The target is the RNA polymerase factor sigma-70 RpoD from Bacillota.

Target sequence: MHQATLFNNLNKEKVLDVQGHVKQEDFTYIFEVYYKRVYNYIYYRVNCHYTAEDLTSKVFEKIIIKKHTYSDKKSPFEVWVFAIARNAINDYFRSIKKHNLFSIDAIKELVSRKKTPEDIMVGLDTKDELLEALNTLDERDRNIVALKFGAELKNKEIADILHITESNVGVIIYRSMKKLKKEIEREG

Starting minibinder sequence: SDREFLAILLKAFNGYMAKAIKIYNNDEEKSEETRREVRRIIKILMRLFKAILEVRERIRRRQ

Backbone model:
């Protein structure tokens, strides 16, 4: 889907002013460009609308707080954004394990299968099939697929976030897509 | 009209964005109270942005 820039904000190189304060125009641009990608990445990992919205809000709060520490000498901005998102997801999964509310298998089943009324109202058959197929991947492969197609990252960017080789990312994506295709065809 | 509604949503979005940035910039210590208030406003921004996208898609379909 092609989206025109709603707010016509332009250059993220001008995100910080002289005092290191975040400018509204720059954060508006970041929100517009990254909101859906951050949400989709998280949603493909947690399969729960309310959890994905909550974690997305935490990601953007961290972007505001940490933007003054971003350096294009260390990483591309997209890599930095999605590293924050990955950490938020990891913190969430650690939190679930620490509380021991149910067995780990029961918690994963609840997260994977729970649908909110909003999910039901907007659910398409193909979307439900994809989400069910994603459950067949282990966490590493699911994370890589979510980064590729939810966050819309290049393989090199994924490799940078996960500290693995670009070649490994490519092999995992290829293998995962074959598995997902077989799983979706079985259900269709 | 949908165009008038879209204009209202965009104005509200910009207003809440300005508020979040102002609250953040005005607290040098970035206290937990400030961070919670910014997160609350970010959730409002998420709802407004979703509505903006829906209204814009509605306008596009009428063309």
């Amino acid at each position: 889907m092609h989206q025109a820039t709603l707010f016509n904000n332009l250059n993220k190189e001008k995100v910080l002013d002289v005092q290191g304060h975040v400018k509204q125009e720059d954060f508006t641009y970041i929100f517009e460009v990254y909101y859906k990608r951050v949400y989709n990445y998280i949603y493909y990992r947690v399969n729960c609308h309310y959890t994905a919205e909550d974690l997305t809000s935490k990601v953007f709060e961290k972007i505001i707080i940490k933007k003054h520490t971003y350096s294009d000498k260390k990483s591309p901005f997209e890599v930095w954004v999605f590293a924050i998102a990955r950490n938020a997801i990891n913190d969430y999964f650690r939190s679930i394990k620490k509380h021991n509310l149910f067995s780990i298998d029961a918690i994963k089943e609840l997260v994977s299968r729970k649908k909110t009324p909003e999910d039901i109202m907007v659910g398409l058959d193909t979307k439900d099939e994809l989400l069910e197929a994603l459950n067949t991947l282990d966490e590493r492969d699911r994370n890589i697929v979510a980064l590729k197609f939810g966050a819309e990252l290049k393989n090199k960017e994924i490799a940078d976030i996960l500290h693995i080789t670009e070649s490994n990312v490519g092999v995992i994506i290829y293998r995962s897509m074959k598995k997902l295709k077989k799983e979706i065809e079985r259900e269709g | 009209s949908d165009r008038e509604f879209l204009a209202i949503l965009l104005k509200a979005f910009n207003g809440y964005m300005a508020k979040a940035i102002k609250i953040y910039n005005n607290d040098e210590e970035k206290s937990e109270e400030t961070r919670r208030e910014v997160r609350r406003i970010i959730k409002i921004l998420m709802r407004l942005f979703k509505a903006i996208l829906e209204v814009r898609e509605r306008i596009r379909r009428r063309q």

All structures and binding changes described here are computed predictions, not laboratory measurements.

The first mutant is Ile52Val, in the binder's second helix, where the isoleucine only grazes target Leu6. Bottom line on Ile52Val: predicted binding is essentially unaffected. Valine grazes the same leucine, so the missing methyl group probably contributes little. The starting sequence remains the best design so far.

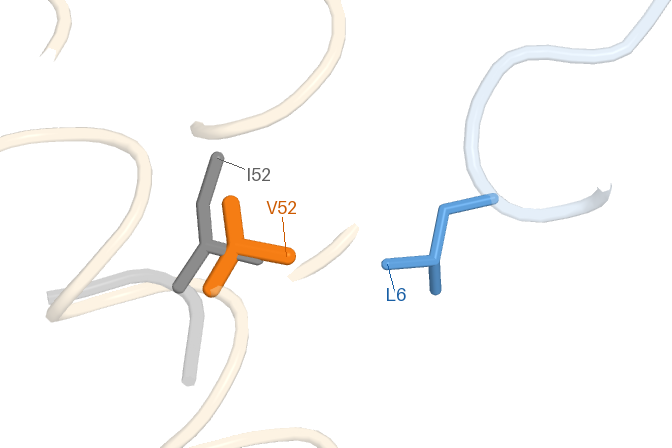
Ile52Val beside target Leu6, with the old side chain in gray, the new one in orange and the target in blue. Throughout, dashed lines are the polar contacts of just the one model drawn; some don't hold up in repeat predictions, and the text doesn't count them.

Met17Phe changes a first-helix methionine that rests against target Gln24, Phe27, Thr28 and Phe31. The prediction flags a possible affinity loss for Met17Phe. The model cannot place this mutant reliably, so there are no new contacts to read. A rigid ring may be unable to follow a surface that flexible methionine fits, and Met17 stays.

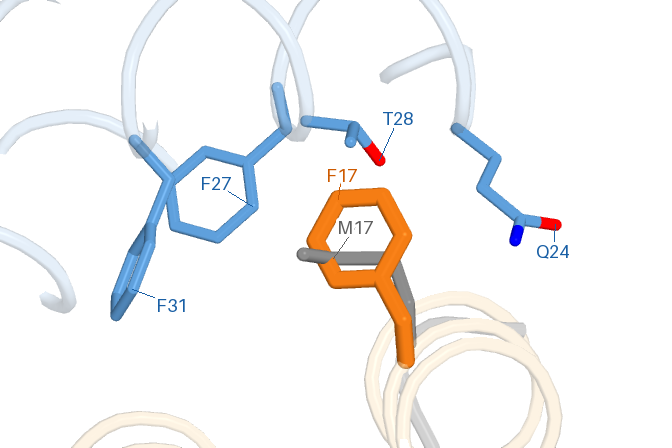
Met17Phe among target Gln24, Phe27, Thr28 and Phe31.

Lys43Leu replaces a second-helix lysine that forms a salt bridge with target Asp54 and touches Ser57. In simulations of the complex, the Lys43Leu mutant is predicted to bind about as favorably as the best design so far. Leucine keeps the Ser57 contact and gives up the salt bridge, which suggests that this charge pair adds little. The mutation is not kept.

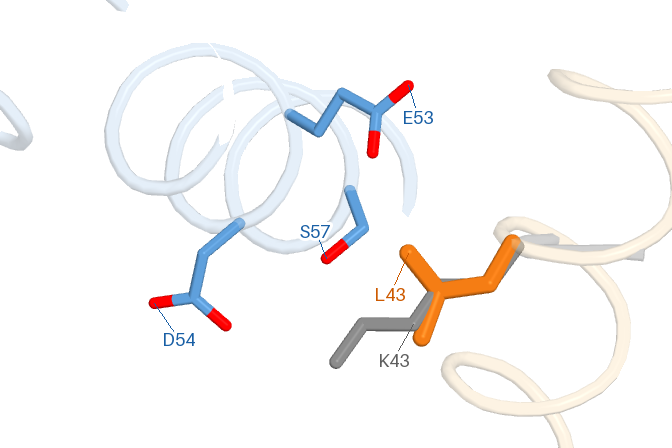
Lys43Leu with target Glu53, Asp54 and Ser57.

Met17Trp returns to the methionine lying against target Gln24, Phe27, Thr28 and Phe31. Its predicted consequence for complex formation is a loss. No dependable bound arrangement emerges. With phenylalanine and tryptophan both faring worse, this site seems to need a slender, adaptable side chain, and methionine is retained.

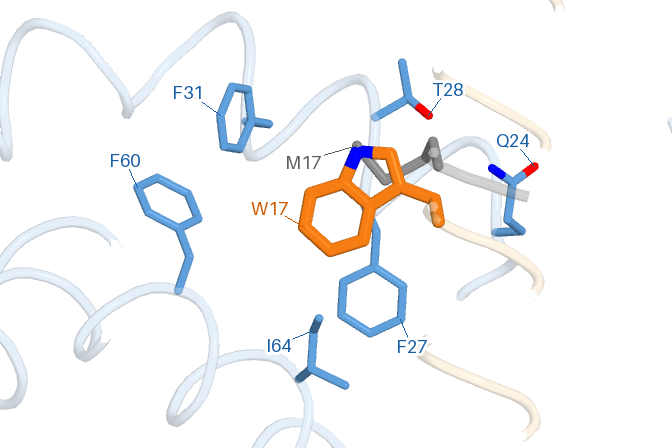
Met17Trp with target Gln24, Phe27, Thr28, Phe31, Phe60 and Ile64.

Phe49Lys puts a positive charge on the second helix, in place of a ring that contacts target Leu6, Phe7, Phe31, Glu32 and Tyr35. Model output for Phe49Lys: improved binding to the target. Lysine lies along Glu32 and Tyr35 and forms a salt bridge with the glutamate. Elsewhere, binder Leu10 and Phe13 lose touch with target Phe7, and binder Asn14 loses its backbone hydrogen bond to target Gln24. Pairing with Glu32 apparently outweighs these losses and the ring's hydrophobic contacts. This mutant becomes the best design so far.

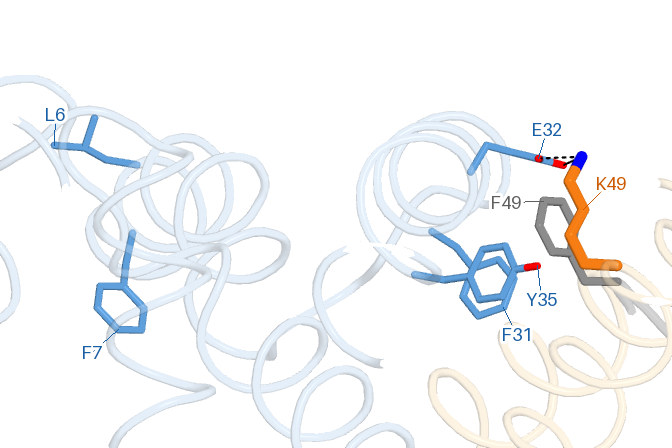
Phe49Lys with target Leu6, Phe7, Phe31, Glu32 and Tyr35.

Lys50Arg alters the next residue along the helix, a lysine that touches target Val122. For Lys50Arg, the model expects binding to hold. Arginine makes a salt bridge with target Glu118, but the pair may be too exposed to water to add much. Lys50 stays in place.

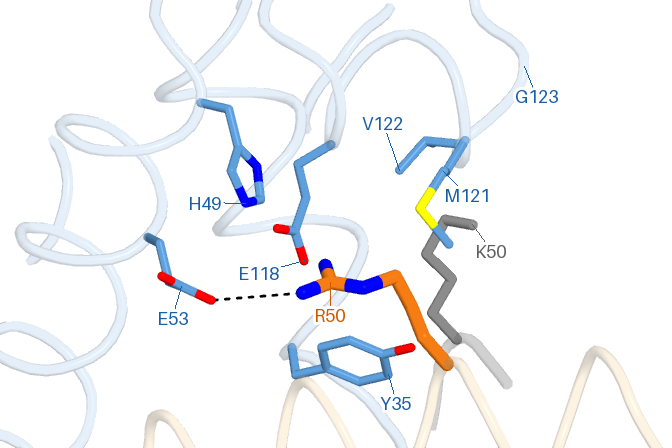
Lys50Arg with target residues including Tyr35, Glu53, Glu118 and Val122.

The next mutant combines Phe5Leu and Lys50Asp. Phe5, in the binder's first helix, has no consistent contact with the target, while Lys50 touches target Val122. Bottom line on the pair: improved predicted binding. Leu5 also finds no lasting partner, whereas Asp50 forms a hydrogen bond with target Tyr35 and a salt bridge with target Lys36. The charge reversal is a plausible explanation, but neither mutation is tested alone, so the credit cannot be assigned. Both are carried forward alongside Phe49Lys.

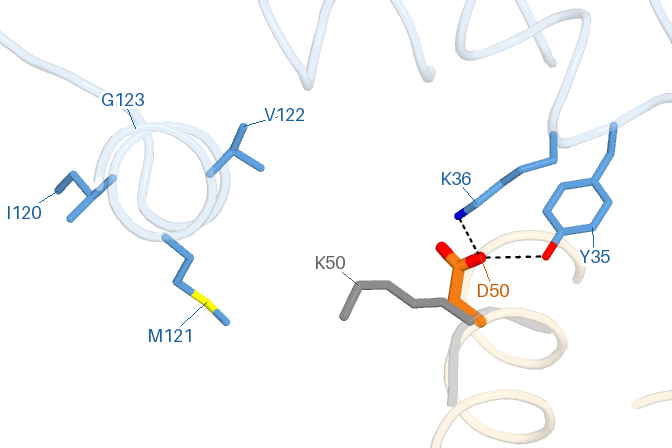
Lys50Asp with target residues including Tyr35, Lys36 and Val122.

Asp50Glu lengthens the acidic side chain that now engages target Tyr35 and Lys36. The prediction flags Asp50Glu as possibly neutral for affinity. Glutamate keeps the hydrogen bond and the salt bridge, and also leans on Tyr35. A carboxylate seems able to reach these partners at either length. The design keeps Asp50.

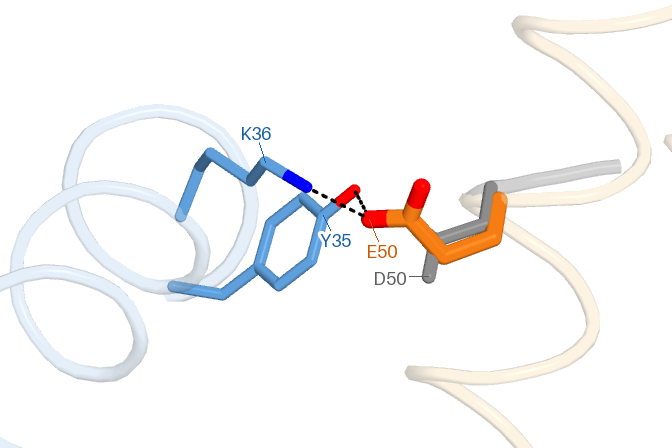
Asp50Glu beside target Tyr35 and Lys36.

Ile21Val and Ile42Lys come together. Ile21, on the binder's first helix, contacts target Val22, Gln24 and Phe27, and Ile42, on its second, contacts target Ser57, Phe60 and Glu61. In simulations, this mutant is expected to bind far less favorably than the best design so far. Its position on the target is too uncertain to interpret. Burying a charge near Phe60 could be costly, and valine could loosen the fit against Phe27, but the two effects cannot be separated. Both isoleucines stay.

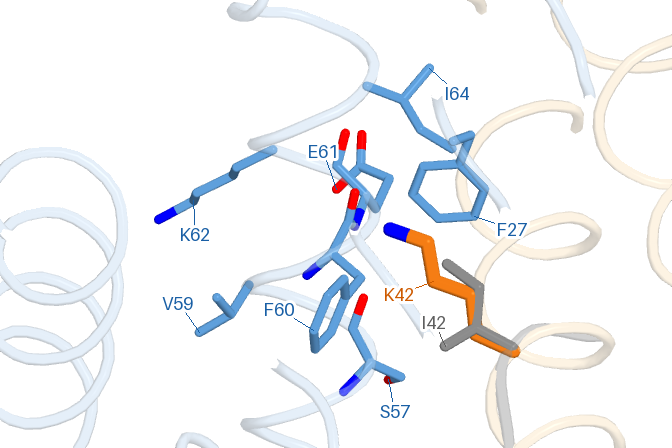
Ile42Lys laid onto the earlier design's pose, with target residues including Phe27, Ser57, Phe60, Glu61 and Ile64.

Lys43Asn and Met46Tyr change neighboring turns of the binder's second helix. Lys43 touches target Glu53, Asp54 and Ser57, with a salt bridge to Asp54, and Met46 sits against target Phe31, Glu53 and Thr56. The computed consequence for complex formation is a large loss. The model settles on no trustworthy complex. Since position 43 has tolerated leucine, a poor fit of the tyrosine ring is the likelier cause, though asparagine may contribute. Neither mutation is kept.

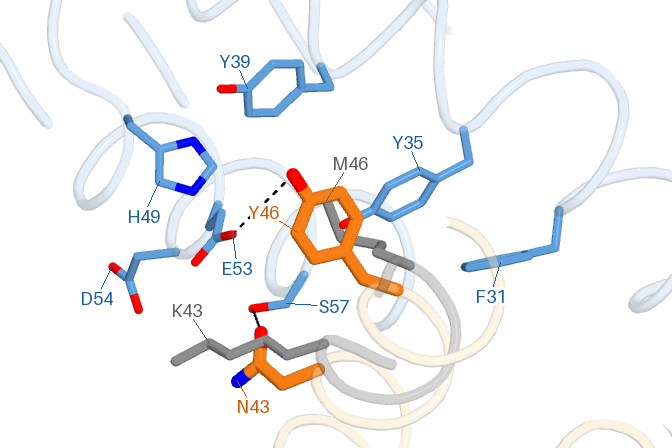
Met46Tyr and Lys43Asn with target residues including Phe31, Tyr35, Glu53, Asp54 and Ser57.

Met46Trp and Lys49Trp place two indole rings on the second helix. Binder Met46 contacts target Phe31, Glu53 and Thr56, while binder Lys49 touches target Tyr35 and pairs with Glu32. Model output for this mutant: severely impaired binding. Trp46 meets target Tyr35, Tyr39, Glu53 and Thr56 but not Phe31. Trp49 touches target Phe31, Glu32 and Tyr35 but cannot form the salt bridge. Binder Tyr24 also parts from target Val22, and binder Lys43 no longer packs against target Asp54. The lost charge pair, the added bulk or both may be responsible, and both mutations are dropped.

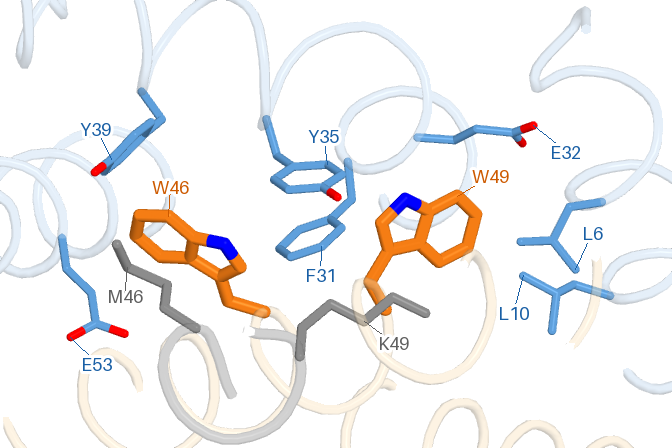
Met46Trp and Lys49Trp with target residues including Phe31, Glu32, Tyr35, Tyr39 and Glu53.

Lys43Tyr replaces the lysine that bridges to target Asp54 and touches Glu53 and Ser57. For Lys43Tyr, the model expects binding to stay about level. Tyrosine keeps the Glu53 and Ser57 contacts and hydrogen-bonds to Asp54. Binder Met46 gains contact with target Tyr35 and Ser57, while binder Arg39 loses its salt bridge to target Glu61 and comes close to the like-charged target Lys58. These shifts may roughly cancel, and position 43 again looks permissive. Lys43 is retained.

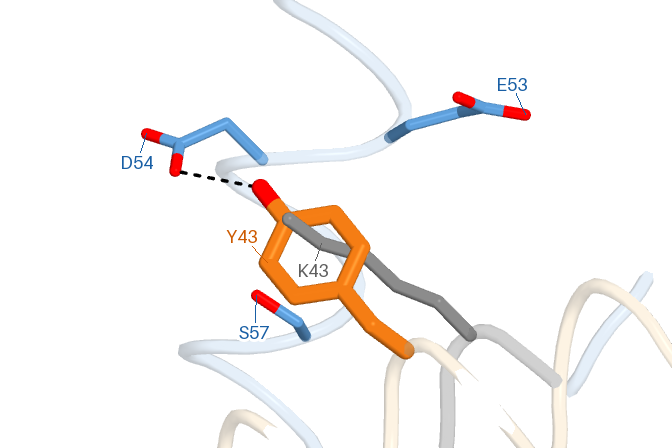
Lys43Tyr with target Glu53, Asp54 and Ser57.

Ile42Trp enlarges the second-helix residue that sits against target Ser57, Phe60 and Glu61. Bottom line on Ile42Trp: much poorer predicted binding. Tryptophan keeps those neighbors and also reaches target Phe27, Phe31 and Ile64. Binder Met46 and Asp50 gain packing against target Tyr35, and Met46 against target Ser57, while binder Tyr24 and Arg39 lose target Val22 and Ser57, respectively. The contacts alone do not explain so large a drop. The ring may be too big for the space and strain the fit around it. Ile42 stays.

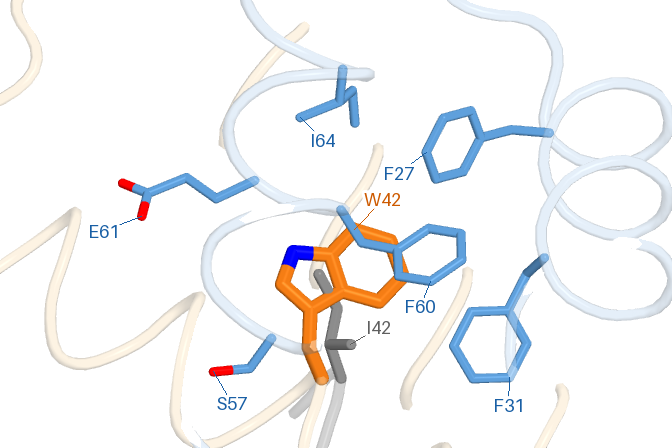
Ile42Trp among target Phe27, Phe31, Ser57, Phe60, Glu61 and Ile64.

Asn14Ser shortens a first-helix residue that now only brushes target Gln24. The prediction flags Asn14Ser as possibly making no difference to affinity. Serine's contact with Gln24 is just as faint, which suggests a peripheral position. The mutation is not carried forward.

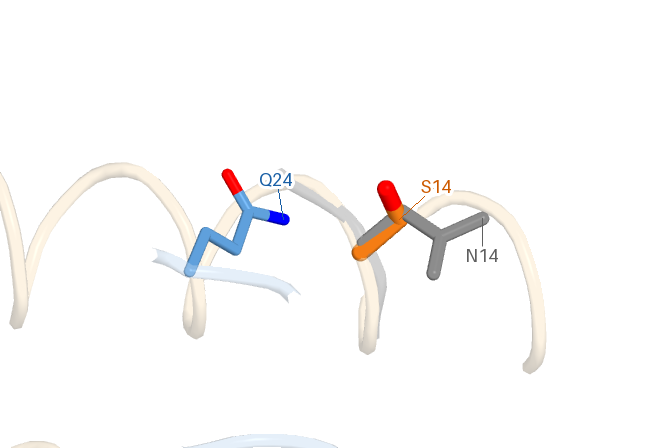
Asn14Ser beside target Gln24.

Phe13Tyr adds a hydroxyl to a first-helix ring that rests on target Phe31. In simulations of the complex, the Phe13Tyr mutant is predicted to bind more favorably than the best design so far. Tyrosine stays on Phe31 and adds a hydrogen bond to target Glu32. The rest of the helix adjusts too: binder Ala20 and Tyr24 now touch target Phe27, and Tyr24 gains a backbone hydrogen bond to target Lys67. In exchange, binder Met17, Ile21 and Tyr24 lose their packing against target Gln24, Val22 and Ile65, respectively. The gain probably comes from adding a polar bond while preserving the aromatic contact, perhaps helped by this resettling. The mutation is kept.

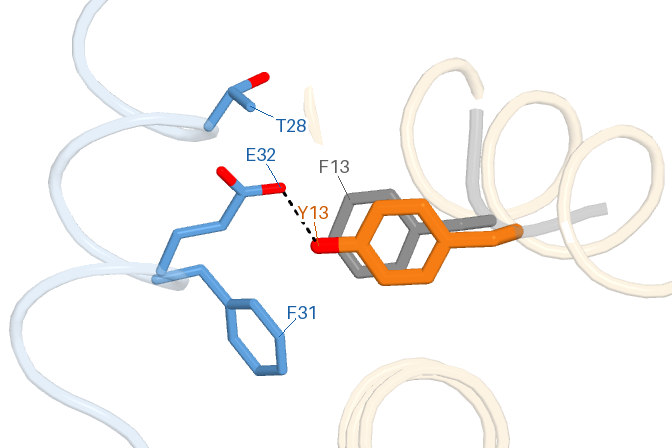
Phe13Tyr with target Thr28, Phe31 and Glu32.

Arg39Trp and Leu45Tyr both lie on the binder's second helix. Arg39 runs along target Ser57, Lys58 and Glu61, forming a salt bridge with the glutamate, and Leu45 touches target Phe31. The predicted consequence for complex formation is a large loss. No reliable binding geometry is found. Removing the charge at 39 or crowding Phe31 with a larger, more polar side chain at 45 could each matter, and this mutant does not distinguish them. Neither is adopted.

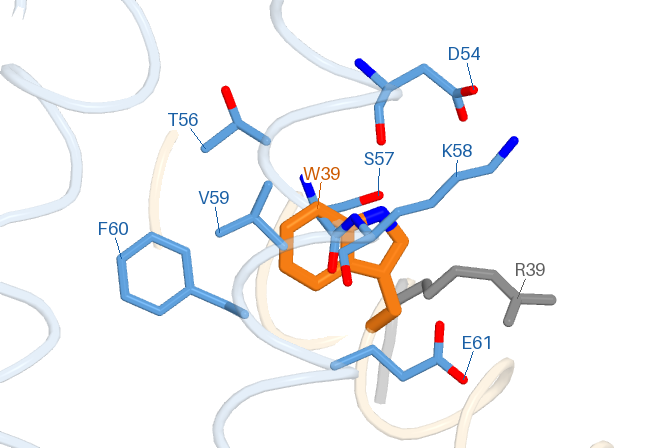
Arg39Trp laid onto the earlier design's pose, with target residues including Ser57, Lys58 and Glu61.

The best design overall carries Phe5Leu, Phe13Tyr, Phe49Lys and Lys50Asp. It is predicted to bind far better than the starting design, and its interface is modelled with confidence.

Final sequence: SDRELLAILLKAYNGYMAKAIKIYNNDEEKSEETRREVRRIIKILMRLKDAILEVRERIRRRQ

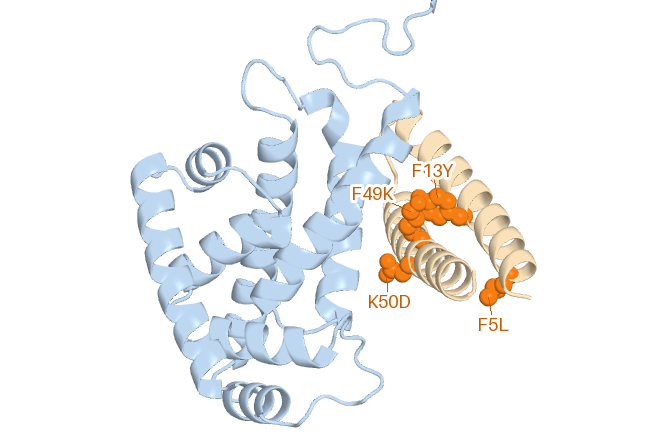
The whole final complex, with the target in pale blue, the binder in pale orange and the side chains that differ from the start as orange spheres.

The predictions favor a binder that covers the target's hydrophobic patch of Phe27, Phe31 and Phe60 with medium-sized nonpolar side chains: methionine at 17 and 46, isoleucine at 21 and 42, and leucine at 45. The evidence is most direct for Met17 and Ile42, since the others are changed only in double mutants.

Beside that patch, the predictions favor polar partners for target Glu32, Tyr35 and Lys36. Binder Tyr13 offers a ring to Phe31 and a hydroxyl to Glu32, and binder Lys49 supplies a positive charge for the same glutamate. Either aspartate or glutamate at 50 engages Tyr35 and Lys36, although the gain there is seen only together with Phe5Leu. In the final model, binder Arg35 and Arg39 also pair with target Glu61, binder Arg47 with target Glu53, and binder Tyr24 and Asp27 with target Lys67, though none of these is tested on its own.

The substitutions tried singly at binder positions 14, 43 and 52 make little predicted difference. What the predictions argue against is a large ring at 17 or 42 and, less certainly, a charge at 42 or an aromatic side chain at 45, 46 or 49, even when the bulkier residue touches more of the target.